A helical surface that mixes greasy side chains with many arginines poses an awkward chemical problem. A binder has to cover the nonpolar groups while leaving the charged ones with a partner or with access to water. Such a surface is the site here, on a periplasmic heavy metal sensor from a Gemmatimonadales bacterium.

Target sequence: MSTGMMAGTTSGAAQHGVRPGAQRAQMIQTIERRFWARVVEDLGLNNDQATRLRATVREYSQRRRELERREGELKQALARQLRPGIAADQDSVAKLTNAFLDLRVEYAQSFRDEHREVGSYLSPVQQAQLLVVRERLMQRIRAIQQERDVQEQ

Starting minibinder, 64 residues: MTEEEFDEMIKKIIEELIKKNGFKKLEAKLKVAKLVVETMAAGMGIPAKLSKKDAKKIYDEVMN

In silico complex, binder last:
Amino acid sequence: MSTGMMAGTTSGAAQHGVRPGAQRAQMIQTIERRFWARVVEDLGLNNDQATRLRATVREYSQRRRELERREGELKQALARQLRPGIAADQDSVAKLTNAFLDLRVEYAQSFRDEHREVGSYLSPVQQAQLLVVRERLMQRIRAIQQERDVQEQ
Amino acid sequence: MTEEEFDEMIKKIIEELIKKNGFKKLEAKLKVAKLVVETMAAGMGIPAKLSKKDAKKIYDEVMN
Repeated sequence: MSTGMMAGTTSGAAQHGVRPGAQRAQMIQTIERRFWARVVEDLGLNNDQATRLRATVREYSQRRRELERREGELKQALARQLRPGIAADQDSVAKLTNAFLDLRVEYAQSFRDEHREVGSYLSPVQQAQLLVVRERLMQRIRAIQQERDVQEQ
Repeated sequence: MTEEEFDEMIKKIIEELIKKNGFKKLEAKLKVAKLVVETMAAGMGIPAKLSKKDAKKIYDEVMN
């Protein structure tokens, strides 16, 4: 879908009327635009900084999304090995747990790499503001998800 | 970006979901809360997939 937006979407989508997917995409775009305007204002970004930051965040968001997909696959594979009544393959379990931990290291490193990259065009105060806002959001998401996981056990 | 301008945008999106797509009011509000929170998280570079209930909790804390 996003892969085809460059060439095929321009002519085809306009002729087929409104679809639920197209309306959702428009809403996402509107929300993104307002959110980025807020980020620019709150961090005091000039136009060059805002443009560069948006591109950097998109790049690392894509990297982290792929890491989360791979982590989900590893979690599923490990869960299959650990089902009651199944004789787990010890070598497979060892490899899966090591790969899972390696992904967590890779995920954390992506934030450090991003912080270094944005430091080439953001001031240290602007870098800190981004870090604080981001950490606050991540901490809240993690806390809510952990509450649900505990209750389901 | 004013809180009022954002609130009006959200109200318009909810109205559209109800009128044009036939969603019930509560379902439309939950869908929008999920969309807003996931879009904000992605914009911060932390892609998150949240249930509607979890997203609504975050939405209420962040927007109110």

None of these binders has been made or assayed, and every structure and outcome is computed.

The binder has three helices. Its first touches target M27 and T30, its second lies across target I28, I31 and F35, and its third meets target R140, I141 and I144. The loop between the last two runs past target R64 and M138. Each round mutates the incumbent, meaning the best binder so far, and is compared with it.

## Round 1: P47E

Binder P47 sits in that loop, against target R65 and E68. With glutamate there, predicted affinity is essentially unchanged, and the incumbent stays. E47 forms a salt bridge with target R65 but also lies near the negative E68, so attraction and repulsion may cancel.

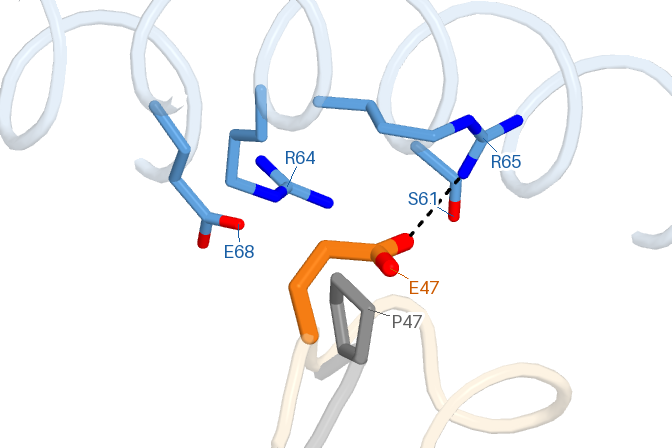
P47E beside target S61, R64, R65 and E68, with the old side chain in gray, the new one in orange and target residues in blue. Throughout, dashed lines are the polar contacts of just the one model drawn; the discussion ignores those that don't recur across predictions.

## Round 2: M40F

Binder M40, in the second helix, rests on target F35. The phenylalanine variant ranks better and becomes the incumbent. F40 keeps that contact and also reaches target I31. A broad, rigid ring probably covers this nonpolar patch more fully than a flexible methionine does in this pose.

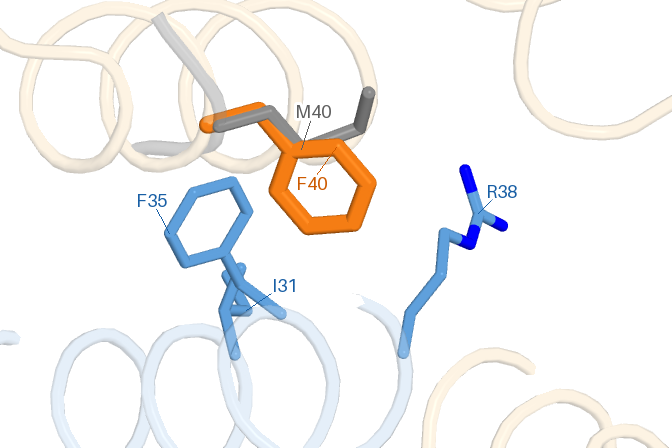
M40F with target I31, F35 and R38.

## Round 3: I13V

In the first helix, binder I13 leans on target M27. Shortening it to valine leaves the ranking about level, so I13 is kept. V13 still reaches M27, which suggests the extra carbon adds little. Elsewhere, binder M1 gains target T30 and binder P47 loses target R64.

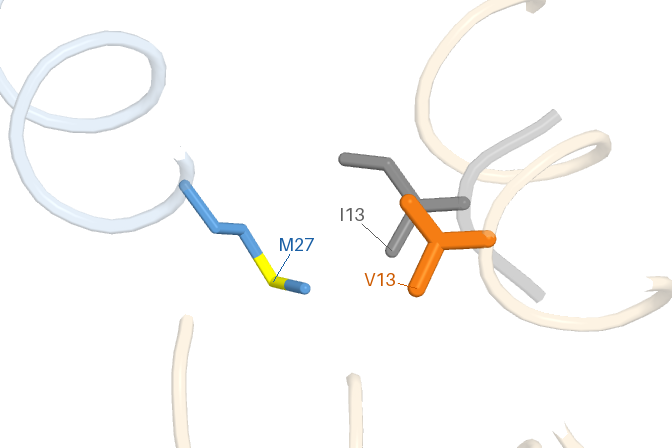
I13V next to target M27.

## Round 4: F6V+E16F+L35W+M44D

In the binder's first helix, F6 contacts target I31 and R34, and E16 grazes Q23. In the second, L35 covers target M27, I28 and I31. Binder M44 nestles among target F35, L130, V133, R134 and L137, with a backbone hydrogen bond to R134.

The combination is computed to be strongly unfavorable and is discarded. The variant cannot be placed reliably on the target. A charged aspartate in the largely nonpolar M44 pocket is a plausible cause, as is crowding by tryptophan, but no mutation is isolated.

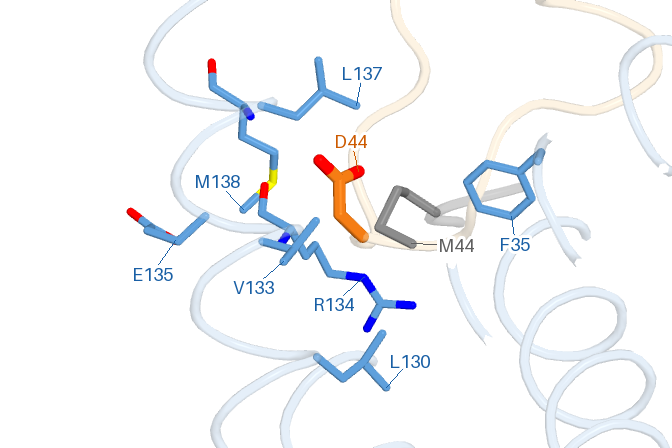
M44D, with the variant laid onto the earlier pose, among target F35, L130, V133, R134, L137 and M138.

## Round 5: A41N

Binder A41, in the second helix, makes only glancing contact with target L137. Asparagine makes the modelled interaction much weaker, and alanine stays. No dependable pose emerges. Perhaps a larger, polar side chain lacks both room and hydrogen-bond partners here, so a residue with little contact can still be hard to replace.

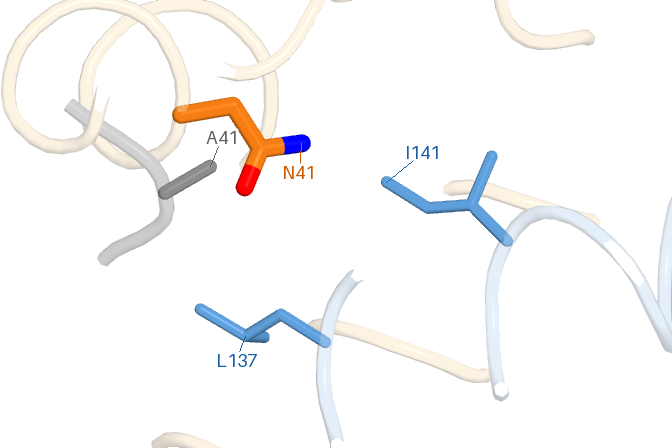
A41N near target L137 and I141.

## Round 6: F40Y

Binder F40 lies against target I31 and F35. Adding a hydroxyl has no clear effect on predicted affinity, and phenylalanine is retained. Y40 preserves both contacts and hydrogen-bonds to target R34. That bond may only repay the cost of taking the two polar groups away from water.

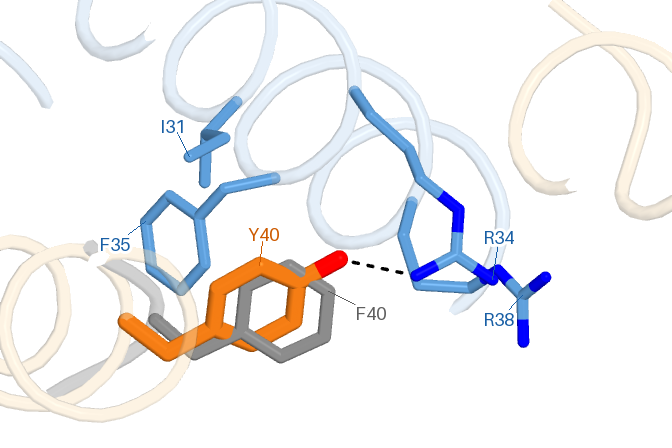
F40Y with target I31, R34, F35 and R38.

## Round 7: G45S

Binder G45 follows the second helix and makes a backbone hydrogen bond to target R64. Predicted affinity decreases sharply with serine, so glycine remains. The variant's position on the target is uncertain. Glycine can adopt backbone angles that strain other residues, and this turn may depend on them.

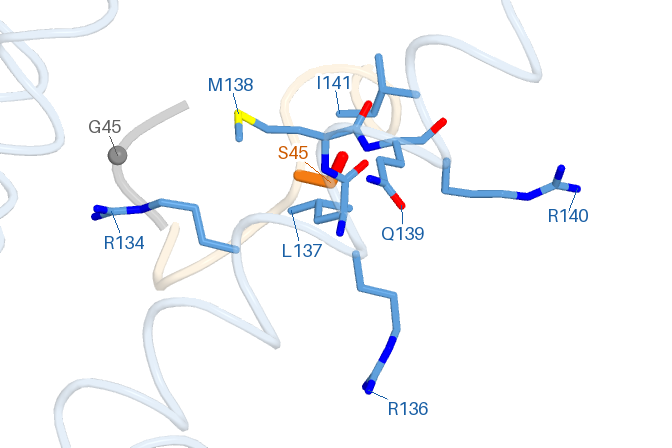
G45S, with the variant laid onto the earlier pose, shown with target R134 and R136 through I141.

## Round 8: M1E

At the binder's N-terminus, M1 touches target R34 and hydrogen-bonds to it through the backbone. The glutamate variant ranks about the same and is not adopted. Despite its complementary charge, E1 holds no lasting contact with the target. The chain end is probably too mobile to contribute much.

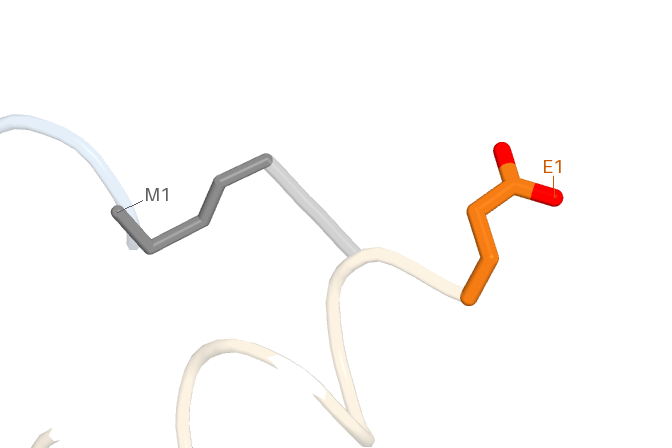
M1E, with the old binder laid onto the new pose and no target residue near enough to draw.

## Round 9: I46K

Binder I46 extends from the loop onto target R134, L137 and M138. With lysine, the modelled interaction gets weaker, and the mutation is dropped. There is no trustworthy pose to inspect. Lysine would bring a positive charge to a nonpolar patch bordered by arginine, which is a likely mismatch.

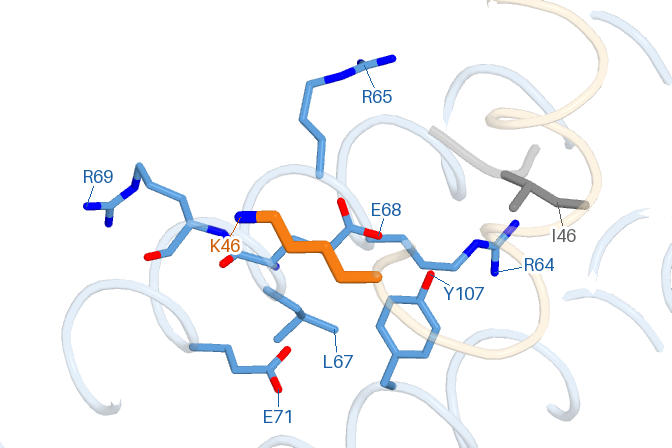
I46K, with the variant laid onto the earlier pose, near target R64, R65, L67, E68 and Y107.

## Round 10: M1D

Binder M1, still in contact with target R34, now becomes aspartate. The ranking hardly moves, and methionine stays. Like glutamate, D1 finds no stable partner. Binder E5 forms a salt bridge with target R34 while binder F6 loses target I31, so the neighborhood seems able to rearrange at little net cost.

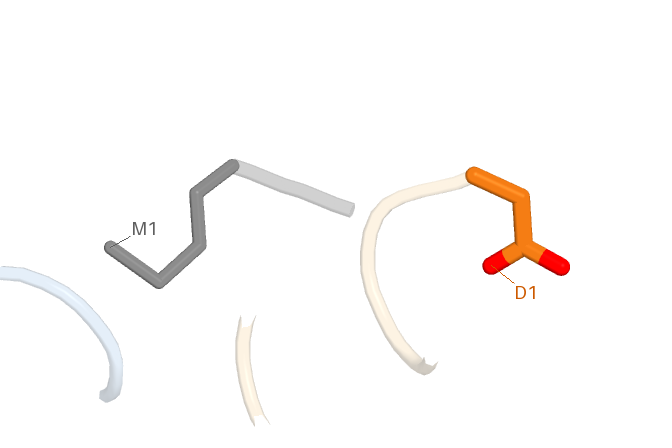
M1D, with the old binder laid onto the new pose and no target residue within drawing range.

## Round 11: I46V

Valine replaces binder I46, the loop residue on target R134, L137 and M138. The change is computed to be neutral, and the incumbent holds. V46 keeps R134 and M138 and trades L137 for target F111, while binder M44 loses target L130 and binder P47 loses target R64. Taken with the lysine result, this suggests that nonpolar character matters more here than exact size.

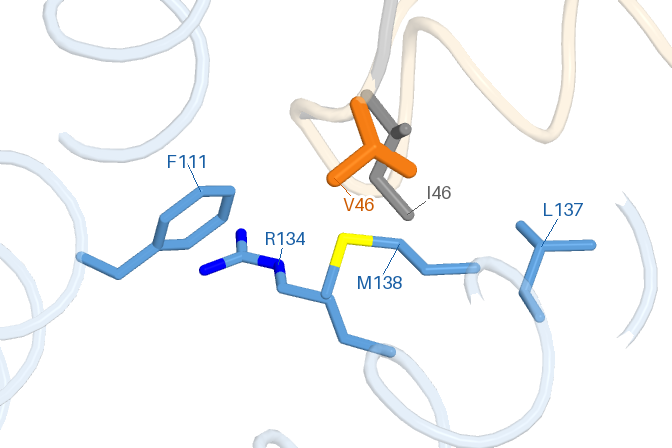
I46V with target F111, R134, L137 and M138.

## Round 12: L35M

Binder L35 spans target M27, I28 and I31 from the second helix. Methionine leaves predicted affinity about where it was, so leucine is kept. M35 touches the same residues, and the patch apparently accepts either of these similarly sized nonpolar side chains.

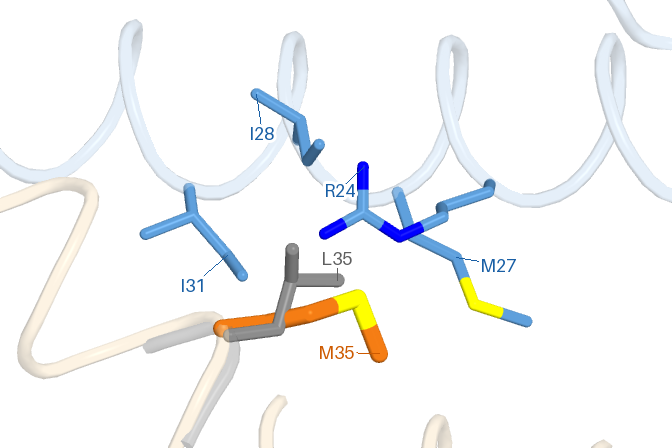
L35M with target R24, M27, I28 and I31.

## Round 13: F6L

Binder F6, in the first helix, sits against target I31 and R34. With leucine, the modelled interaction gets much stronger, and this variant becomes the incumbent.

The pose shifts, and L6 now lies on target R136, L137 and R140. Binder D7 gains a salt bridge with target R140 and binder E5 one with target R38. Binder M1 moves from target R34 to R38, while binder M9 and I13 leave target T30 and M27, respectively. The smaller side chain probably lets the helix settle where its acids meet arginines, so the benefit may belong to the whole new arrangement.

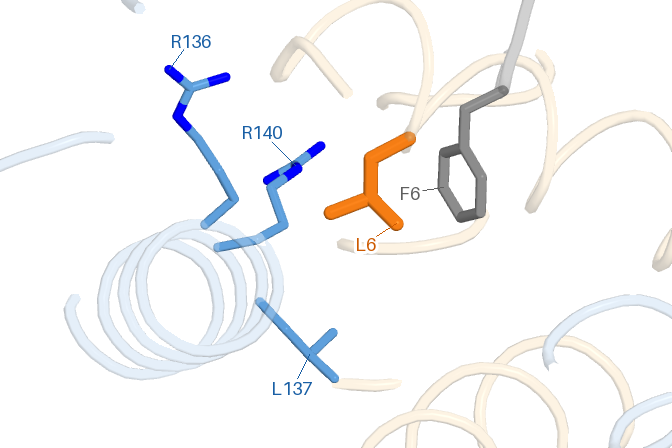
F6L, with the old binder laid onto the new pose, beside target R136, L137 and R140.

## Round 14: N21S+F40M+K53Y+D54S

Binder N21 hydrogen-bonds to target Q23, and binder F40 now contacts target I31, F35 and L137. In the third helix, binder K53 forms a salt bridge with target E147, and D54 touches target I144 and Q145. Together the mutations make no appreciable difference to the ranking, and none is carried forward.

S21 only brushes target Q23, and M40 loses I31. Y53 gives up the salt bridge and rests on target R148, while S54 keeps only I144. Binder I13 and T39 gain target I31 and I28, respectively, which may offset the losses. The separate effects, including that of undoing M40F, cannot be read from this group.

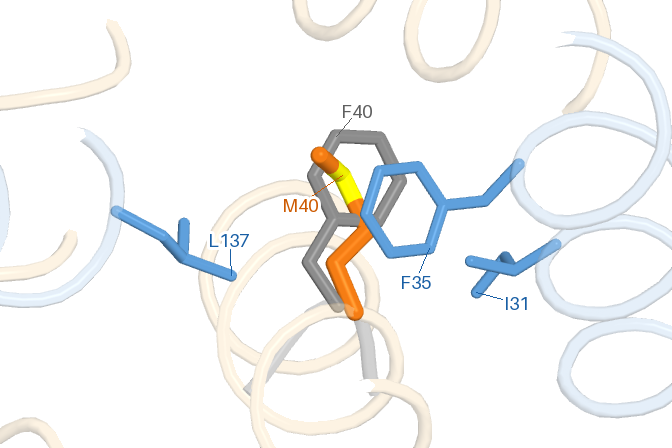
F40M with target I31, F35 and L137.

## Round 15: D54E

Binder D54, against target I144 and Q145, is lengthened to glutamate. The variant ranks far worse and is set aside. E54 gains a salt bridge with target R148 and keeps Q145, but leaves I144. Binder K53 also loses its salt bridge with target E147, and binder N21 its close contact with target Q23. The longer side chain may unsettle the third helix, though these contacts do not fully explain so large a drop.

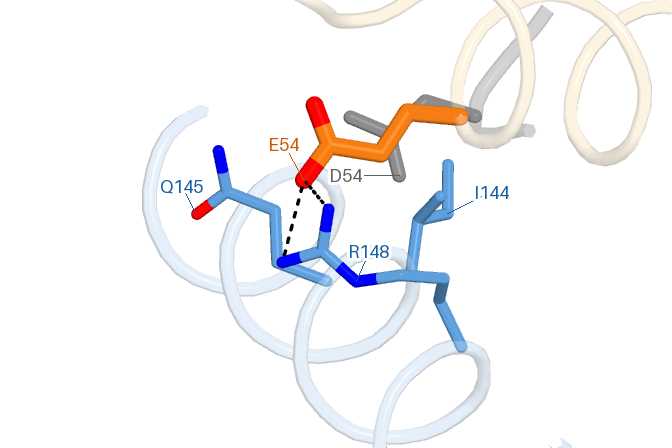
D54E with target I144, Q145 and R148.

## Round 16: E3M+K12S+G43A+P47S

In the binder's first helix, E3 skims target R136 and R140, and K12 has no consistent partner. Binder G43, late in the second helix, lightly touches target F35, W36 and V57, and loop residue P47 grazes target E68 and Y107. Predicted affinity increases, and all four mutations pass into the incumbent.

M3 lies along target R136, Q139 and R140, S12 hydrogen-bonds to R34, and A43 fits against F35 and W36. S47 remains peripheral. Methionine can cover the hydrocarbon stems of arginines, and alanine both fills space and favors a helix. Either could help, but no single mutation can be credited.

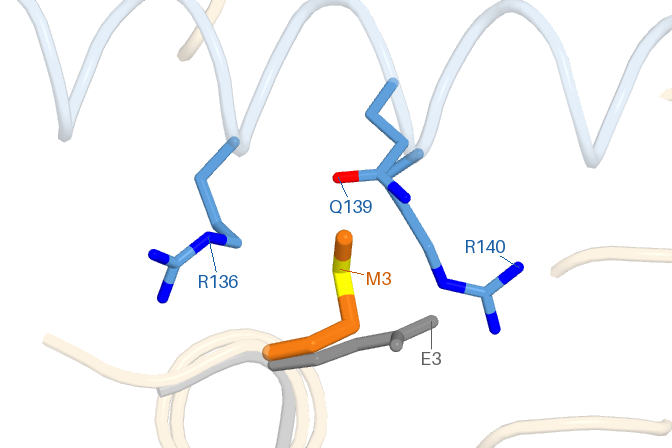
E3M with target R136, Q139 and R140.

## Round 17: F40W+A41F+G45Q+S47A

Binder F40 contacts target I31, F35 and L137, and A41 just reaches target L137 and I141. In the binder's loop, G45 makes its backbone hydrogen bond to target R64, and S47 lightly touches target E68, Y107 and I141. The modelled interaction gets far weaker, and the incumbent stands.

No convincing pose is found. Positions 41 and 45 each resisted a larger residue on their own, so they are reasonable suspects, although tryptophan could also crowd the interface.

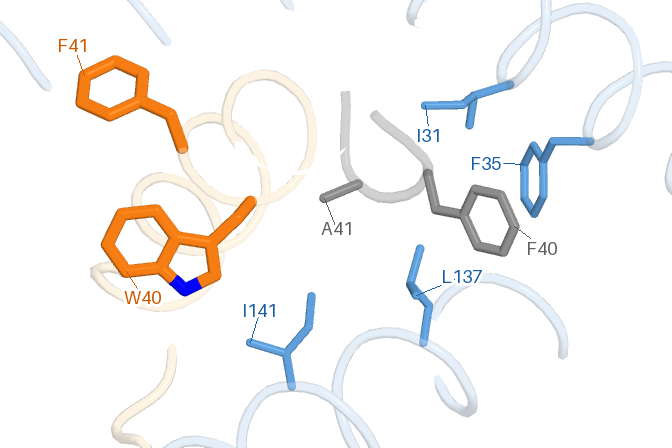
F40W and A41F, with the variant laid onto the earlier pose, near target I31, F35, L137 and I141.

## What the target wants

The best design is the one from round 16. It carries E3M+F6L+K12S+M40F+G43A+P47S and ranks far better than the start, with a confidently predicted interface.

Final sequence: MTMEELDEMIKSIIEELIKKNGFKKLEAKLKVAKLVVETFAAAMGISAKLSKKDAKKIYDEVMN

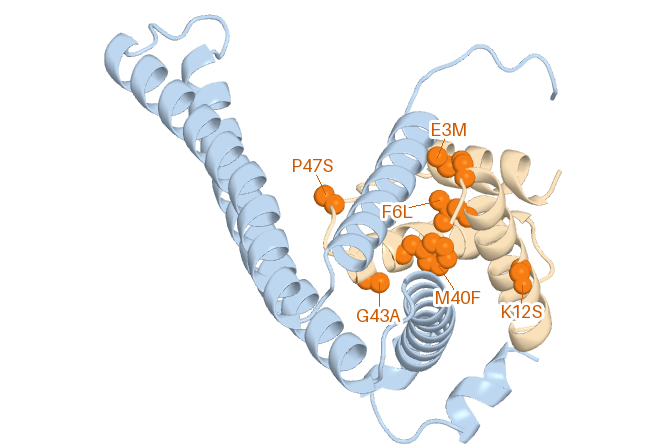
The final complex, with the target in pale blue, the binder in pale orange and side chains that differ from the start as orange spheres.

The predictions favor a nonpolar center over target M27, I31, F35, L137 and M138, supplied by binder positions 35, 40, 44 and 46. In the earlier pose, leucine or methionine serves at 35 and isoleucine or valine at 46, and phenylalanine or tyrosine is preferred to methionine at 40. Methionine at 44 fills a pocket, though it is never varied alone.

In the first helix, the predictions favor leucine at 6, with binder E5 and D7 paired to target R38 and R140. M3, S12, A43 and S47 are supported only as a set. In the third helix, binder D54 and I58 rest on target I144, and binder E61 pairs with target R140.

The computed results argue for keeping alanine at 41 and glycine at 45, and for avoiding lysine at 46, glutamate at 54 and probably a charge at 44. A new salt bridge or hydrogen bond is not enough by itself to raise predicted affinity. What the predictions favor is a close nonpolar fit, with polar partners that the binder can reach without disturbing it.